User: The target is a bacterial DUF2442 domain-containing protein: MYWDVKTVKPLPDFRIYVEIEDGRKGIFDLKPYLDHGVFRELRDVHYFNRVGIVFGAITWPNEQDIAPETLLSEMLPVESTTPNPAPRCPPVMLTAEIVSARSSPAS

The starting binder is a nanobody: EVQLVESGGGLVQPGGSLTLSCAASGSISRYFLMAWYRQAPGKKRELVAGIFRKGRLNYMDSVKGRFTISRDNAKNSVYLQMNSLRAEDTAVYYCTADEEPPQDKLDADYWGQGTLVTVSS

Computed backbone of the complex, before any changes:
């Protein structure tokens, strides 16, 4: 049912790269959350880098997690394979779509 | 390095119950996550239930209310109580341990050899 997270990798500047089971790829910016509750621990870069996945959700060692709905609604899509069932033309989307974190949509 | 040994699998009728046990060769209280995975023939492996170091429990949706994971740190053991078993629960069940959150959905640091659960009428 879920659009589960398949892969996560930490990036500089408190961001994570995410691949979803359905093929979507994106970058999620943690900076808006770093002042809130248990997420303050993520300000330590060495701790931030220990991110992983449990039950399809992004999770850190002290059990900070990101709700799948939040991840999917706020991540910025990256140009790559589309979630397309058939092998088609290479993606033509420009990577420029991910160059500005301030282009986060309605937040 | 920890060794994990599962037991308790077997043949059971639909609606029946089984308890799986996982004995660890050393302390389990330090692991970020102890968990049960399962894999049915021809299907992808799936994370069934997990118990975090701090005691939080998590379950895949299809087993919620039927399965219960538990841990006994003094016995270095993890258990999976499986009730109201269905044919789709037929799989090899694996006990796992992770020192850190895995970065791939179906990966774990340490794996047991598995125990077969067959649910058939």
């Amino acid at each position: 049912m879920y659009w589960d997270v398949k892969t996560v990798k930490p990036l500089p500047d408190f961001r994570i790269y995410v691949e979803i089971e359905d093929g979507r790829k994106g970058i999620f910016d943690l900076k808006p959350y770093l002042d809130h509750g248990v997420f303050r621990e993520l300000r330590d870069v060495h701790y931030f880098n220990r991110v992983g996945i449990v039950f399809g959700a992004i999770t850190w060692p002290n059990e900070q997690d990101i709700a799948p709905e939040t991840l999917l609604s706020e991540m910025l899509p990256v140009e790559s394979t589309t979630p397309n069932p058939a092998p088609r033309c290479p993606p033509v989307m420009l990577t420029a779509e991910i160059v500005s974190a301030r282009s986060s949509p309605a937040s | 390095e920890v060794q994990l040994v599962e037991s308790g699998g077997g043949l059971v009728q639909p609606g029946g119950s089984l308890t799986l046990s996982c004995a660890a060769s050393g302390s389990i209280s330090r692991y970020f996550l102890m968990a049960w995975y399962r894999q049915a023939p021809g299907k992808k492996r799936e994370l069934v239930a997990g118990i975090f170091r701090k005691g939080r429990l998590n379950y895949m949706d299809s087993v919620k209310g039927r399965f219960t994971i538990s841990r006994d740190n003094a016995k270095n053991s993890v258990y999976l109580q499986m009730n109201s078993l269905r044919a789709e629960d037929t799989a090899v069940y694996y006990c796992t341990a992770d020192e850190e959150p895995p970065q791939d959905k179906l990966d774990a640091d340490y794996w047991g050899q598995g125990t077969l659960v067959t649910v058939s009428s």

Where do they meet?

Reply: The site covers target strand residues Lys6 to Val8 and Gly52 to Val54, along with nearby Phe55, Trp60 and Pro61. Its charged residues include Asp4, Glu21, Arg50, Glu63 and Asp65. The nanobody reaches it with all three CDR loops and framework residue Leu47. Numbering is sequential along each chain and follows no antibody scheme. All structures and outcomes here are computed predictions, with no measurement behind them.

User: What does mutating binder Pro101 to Phe, in CDR3, do?

Reply: It ranks lower than the start. Proline nestles against target Gly52, Trp60 and Pro61, whereas the phenylalanine variant cannot be placed reliably. The larger ring may not fit there.

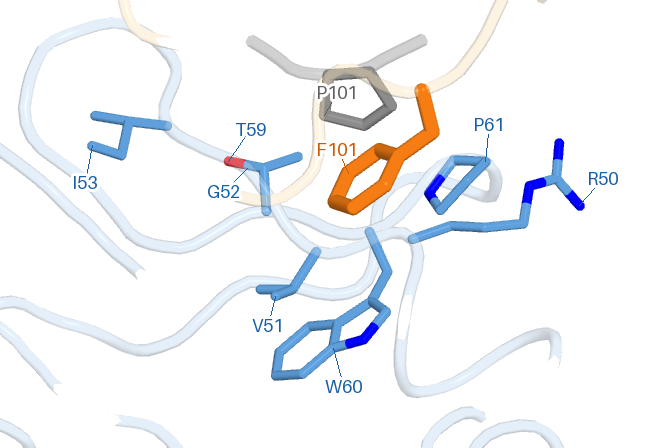
Pro101 to Phe on the earlier pose, with the old side chain gray, the new one orange and target residues, including Gly52, Trp60 and Pro61, blue. Here and below, any dashes link polar atoms that lie close in one sampled model; only those that persist from model to model count as bonds in the text.

User: And Pro101 to Tyr?

Reply: That ranks far lower. Again no dependable pose emerges. Tyrosine adds bulk and removes proline's backbone constraint, and either could disturb the fit against target Trp60 and Pro61. The start remains the incumbent.

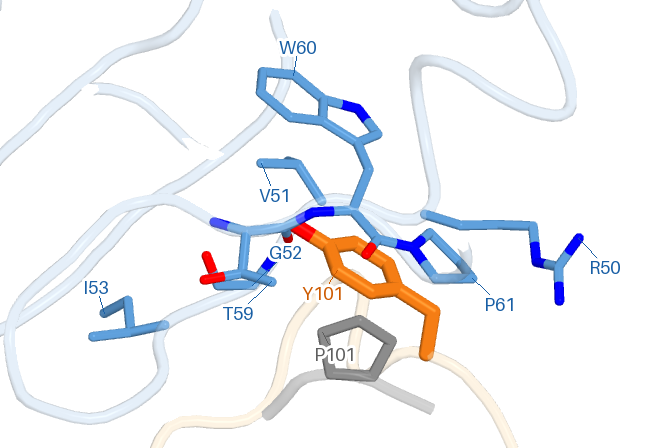
Pro101 to Tyr on the earlier pose, beside target Gly52, Trp60 and Pro61.

User: How about Lys54 to Ser in CDR2?

Reply: This mutation ranks higher and gives a new incumbent. Lysine lies against target Asn62 and Glu63 without forming a salt bridge, while serine makes a hydrogen bond to Glu63. The short hydroxyl side chain seems well placed to meet that carboxylate.

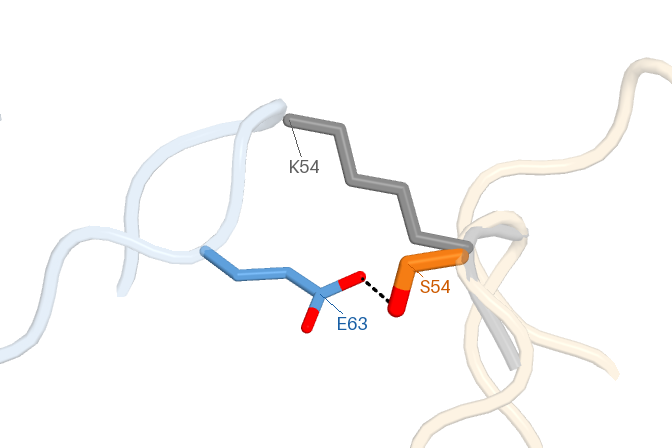
Lys54 to Ser beside target Glu63, with the old binder laid onto the new pose.

User: What happens with Asn58 to Gly, also in CDR2?

Reply: The design ranks higher, so Gly58 is carried forward with Ser54. Asparagine rests against target Phe55, which glycine only grazes. Reduced contact does not itself explain the gain. Perhaps a polar amide is an awkward neighbor for that ring, or glycine lets the backbone settle more easily.

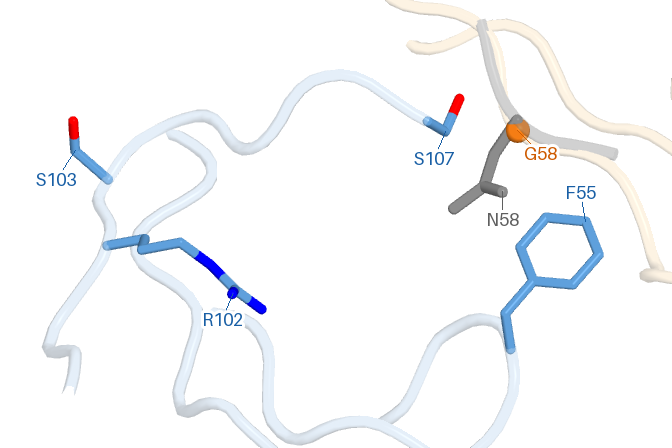
Asn58 to Gly, with target Phe55, Arg102, Ser103 and Ser107.

User: And Gly50 to Val in the same loop?

Reply: It ranks lower, and glycine stays. Binder Gly50 hardly reaches target Phe55. Valine contacts both Val54 and Phe55 of the target, but binder Leu33 loses its own contact with Val54. The added bulk may displace packing that is worth more than what it supplies.

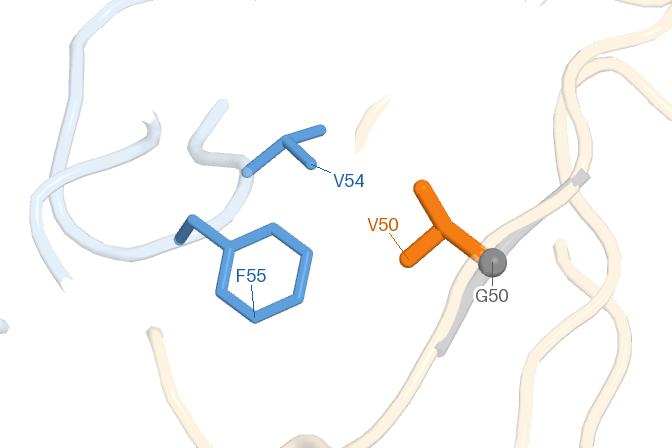
Gly50 to Val near target Val54 and Phe55, with the old binder laid onto the new pose.

User: What does Leu33 to Phe do in CDR1?

Reply: The ranking is about the same, so the incumbent keeps leucine. Phenylalanine preserves the contact with target Val54 and extends to Phe55. This hydrophobic patch apparently accepts an aromatic ring without rewarding it.

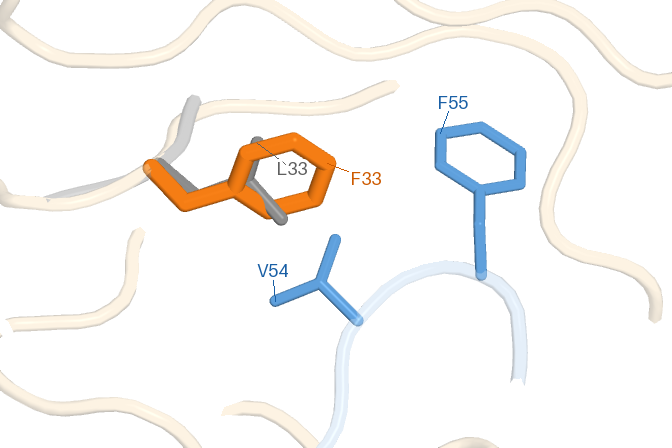
Leu33 to Phe near target Val54 and Phe55, with the old binder laid onto the new pose.

User: How does Pro101 to Gln fare in CDR3?

Reply: It ranks far below the incumbent. Proline's fit against target Gly52, Trp60 and Pro61 gives way to an uncertain pose. Glutamine is flexible and not aromatic, which suggests that the trouble at this position goes beyond large rings.

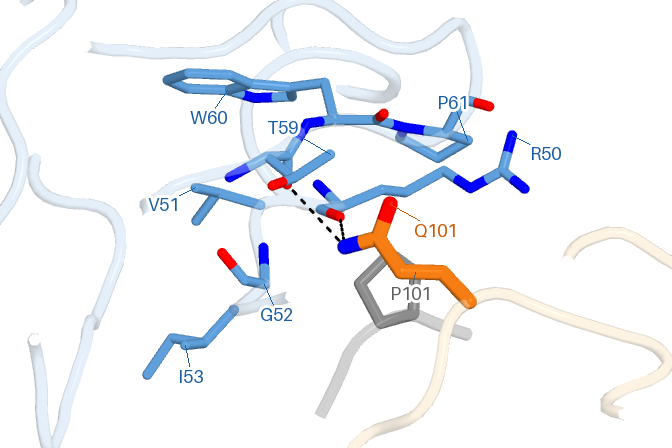
Pro101 to Gln, with target Arg50 to Ile53 and Thr59 to Pro61.

User: What about Gln103 to Tyr, further along CDR3?

Reply: This variant ranks lower and is dropped. Glutamine sits against target Val8, pairs with it backbone to backbone, and hydrogen-bonds to the backbone of target Val51. Tyrosine instead leans on Val51 and bonds to the backbone of target Asn49. Binder Lys105 also loses its backbone bond and packing with target Lys6, so the ring probably pulls this stretch away from the target strand.

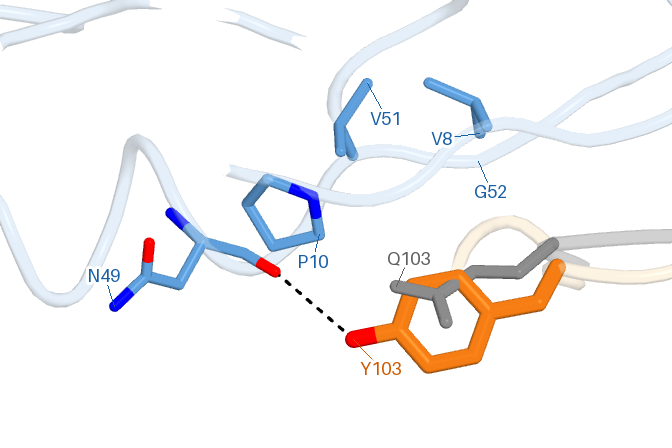
Gln103 to Tyr, with target Val8, Pro10, Asn49, Val51 and Gly52.

User: And Lys105 to Tyr in that loop?

Reply: It ranks about level, and lysine is retained. The salt bridges to target Asp4 and Glu21 disappear, but the backbone hydrogen bond and packing with target Lys6 survive. Those shared contacts may matter more than the charge, since exposed salt bridges often contribute little in competition with water.

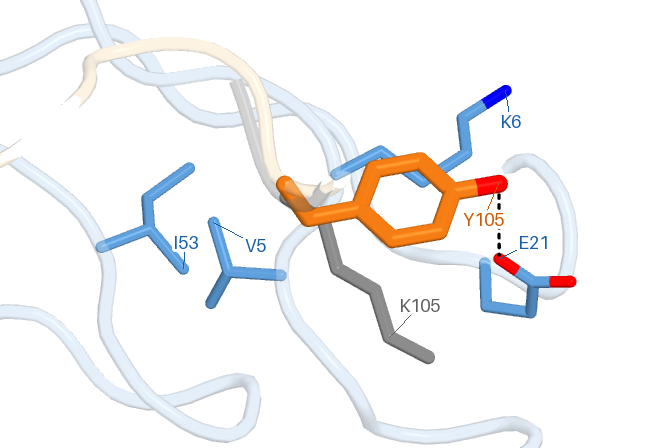
Lys105 to Tyr near target Val5, Lys6, Glu21 and Ile53, with the old binder laid onto the new pose.

User: What comes of Pro101 to Asp?

Reply: Aspartate ranks far lower, and proline stays. No trustworthy pose shows what replaces the contacts with target Gly52, Trp60 and Pro61. Even a small residue loses here, although burying its charge could add a cost. Together with Phe, Tyr and Gln, it points to a need for proline's compact shape and restricted backbone.

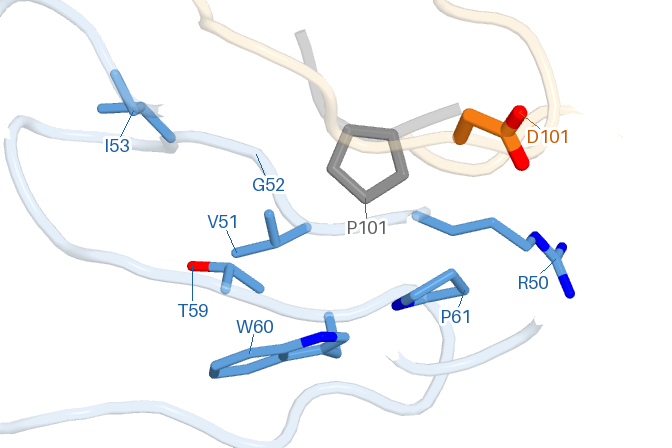
Pro101 to Asp on the earlier pose, beside target Gly52, Trp60 and Pro61.

User: What about its CDR3 neighbor, Pro102 to Lys?

Reply: That ranks higher and joins the incumbent. Both residues make a backbone hydrogen bond with target Ile53, and lysine adds no steady contact, so the contacts leave the gain unexplained. One possibility is that a freer backbone pairs with the strand more comfortably.

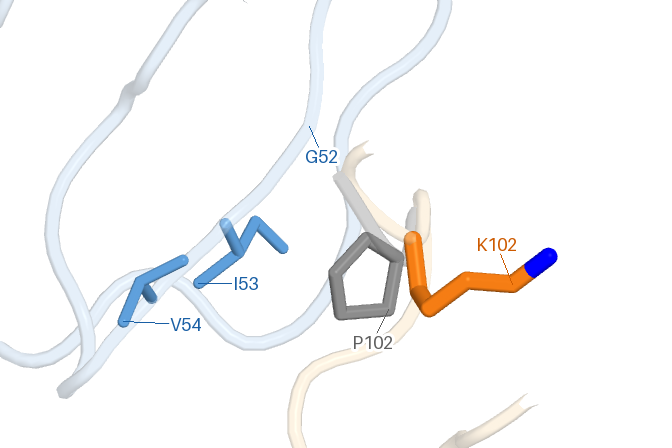
Pro102 to Lys, with target Gly52, Ile53 and Val54.

User: How does Leu33 to Met do in CDR1?

Reply: Methionine ranks lower and is not kept. It touches target Val54 just as leucine does, so no lost contact accounts for the result. Since phenylalanine is tolerated, methionine's greater flexibility is a likelier cause than its size.

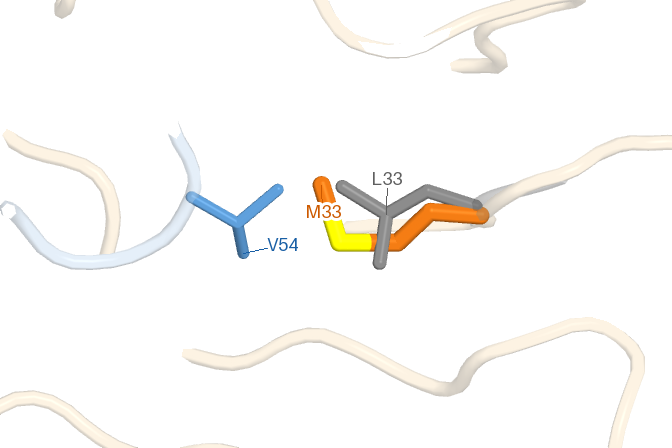
Leu33 to Met beside target Val54, with the old binder laid onto the new pose.

User: And Arg56 to Tyr in CDR2?

Reply: The design ranks far lower, so arginine remains. It forms salt bridges with target Glu63 and Asp65, whereas tyrosine only brushes Glu63. A neutral ring cannot balance these neighboring carboxylates, and charge appears to matter much more here than at binder position 105.

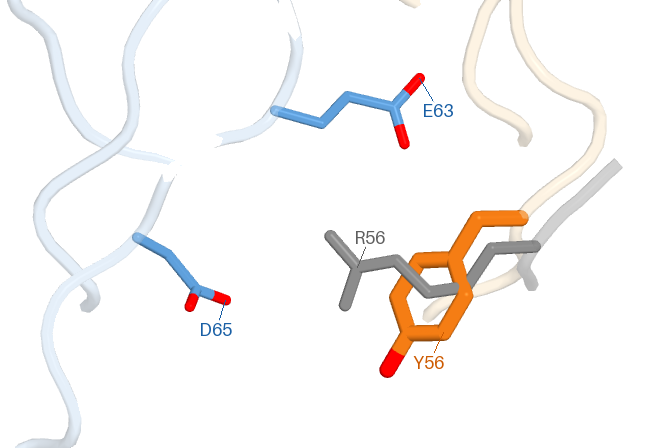
Arg56 to Tyr, with target Glu63 and Asp65.

User: What does Leu106 to Gly do in CDR3?

Reply: It ranks higher and becomes part of the incumbent. Neither residue holds a lasting contact with the target, so any effect is presumably indirect. Glycine might ease a turn beside the segment that pairs with the target strand.

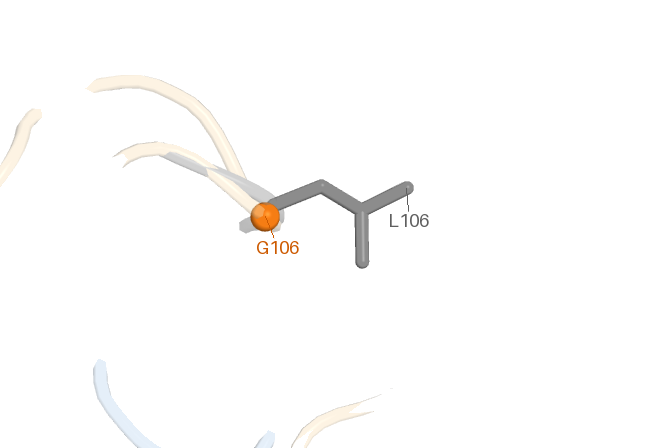
Leu106 to Gly, with the old binder laid onto the new pose and no target residue close enough to draw.

User: What if Ser54 in CDR2 goes to Arg?

Reply: This round leaves the ranking essentially unchanged, and serine is kept. Arginine trades the hydrogen bond to target Glu63 for one to Asn62, and lies against target Asn62 and Ala106. Small size alone is therefore unlikely to explain serine's advantage over lysine. Serine and arginine both make a hydrogen bond to this target loop, which lysine does not.

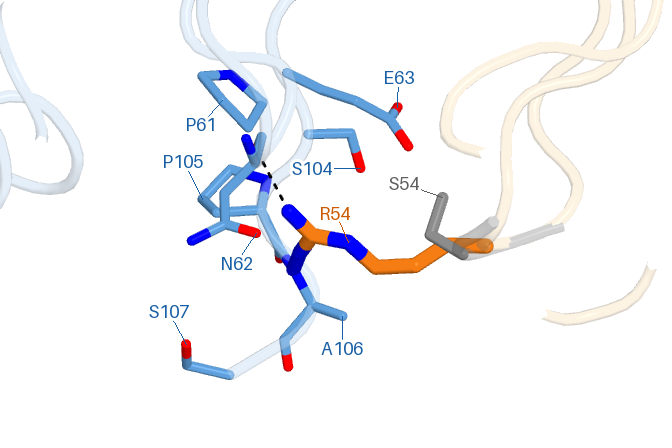
Ser54 to Arg, with target residues including Asn62, Glu63 and Ala106.

User: And Asp107 to Ser in CDR3?

Reply: The two rank about equally, so the incumbent stands. Neither side chain engages the target consistently, which fits a position where the negative charge matters little.

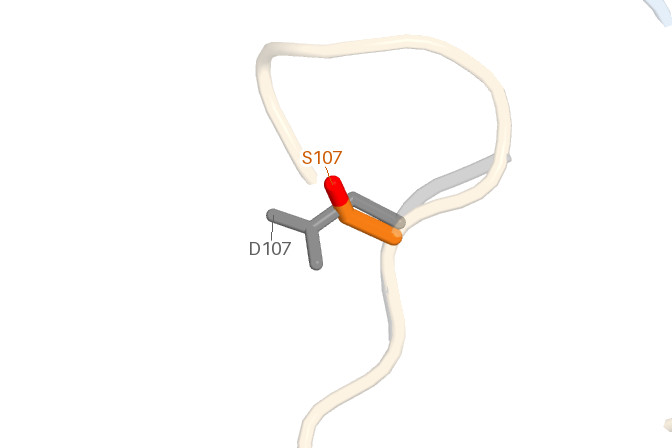
Asp107 to Ser, with no target residue near enough to show.

User: Which design is best overall?

Reply: It combines Lys54 to Ser, Asn58 to Gly, Pro102 to Lys and Leu106 to Gly. It ranks far higher than the start, and its interface is predicted with confidence.

Its sequence is: EVQLVESGGGLVQPGGSLTLSCAASGSISRYFLMAWYRQAPGKKRELVAGIFRSGRLGYMDSVKGRFTISRDNAKNSVYLQMNSLRAEDTAVYYCTADEEPKQDKGDADYWGQGTLVTVSS

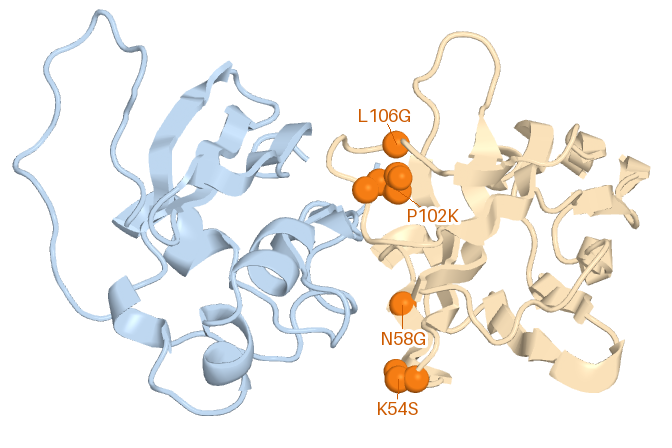
The whole final complex, with the target pale blue, the binder pale orange and side chains that differ from the start as orange spheres.

User: What does this target want from a binder?

Reply: The predictions favor a CDR3 that pairs backbone to backbone with the target, joining binder positions 102, 103 and 105 to target Ile53, Val8 and Lys6, respectively. They prefer proline at 101, lysine over proline at 102, and glutamine over tyrosine at 103, while 105 accepts lysine or tyrosine. In CDR2, they favor Arg56 facing target Glu63 and Asp65, with a hydrogen-bonding side chain at 54. Against target Val54, leucine or phenylalanine suits binder position 33. Glycine is preferred to the one alternative compared at each of binder positions 50, 58 and 106.

Binder Phe32, Leu47 and Phe52 also cover the target's Val54 and Phe55 patch, while binder Glu100 pairs with target Arg50 and binder Asp104 bonds to target Thr7, though no mutation tests their importance. The predictions argue most strongly against replacing Pro101 or giving up the salt bridges of Arg56. They also disfavor methionine at 33, and added bulk at 50 or 103 that gains new contacts at a neighbor's expense.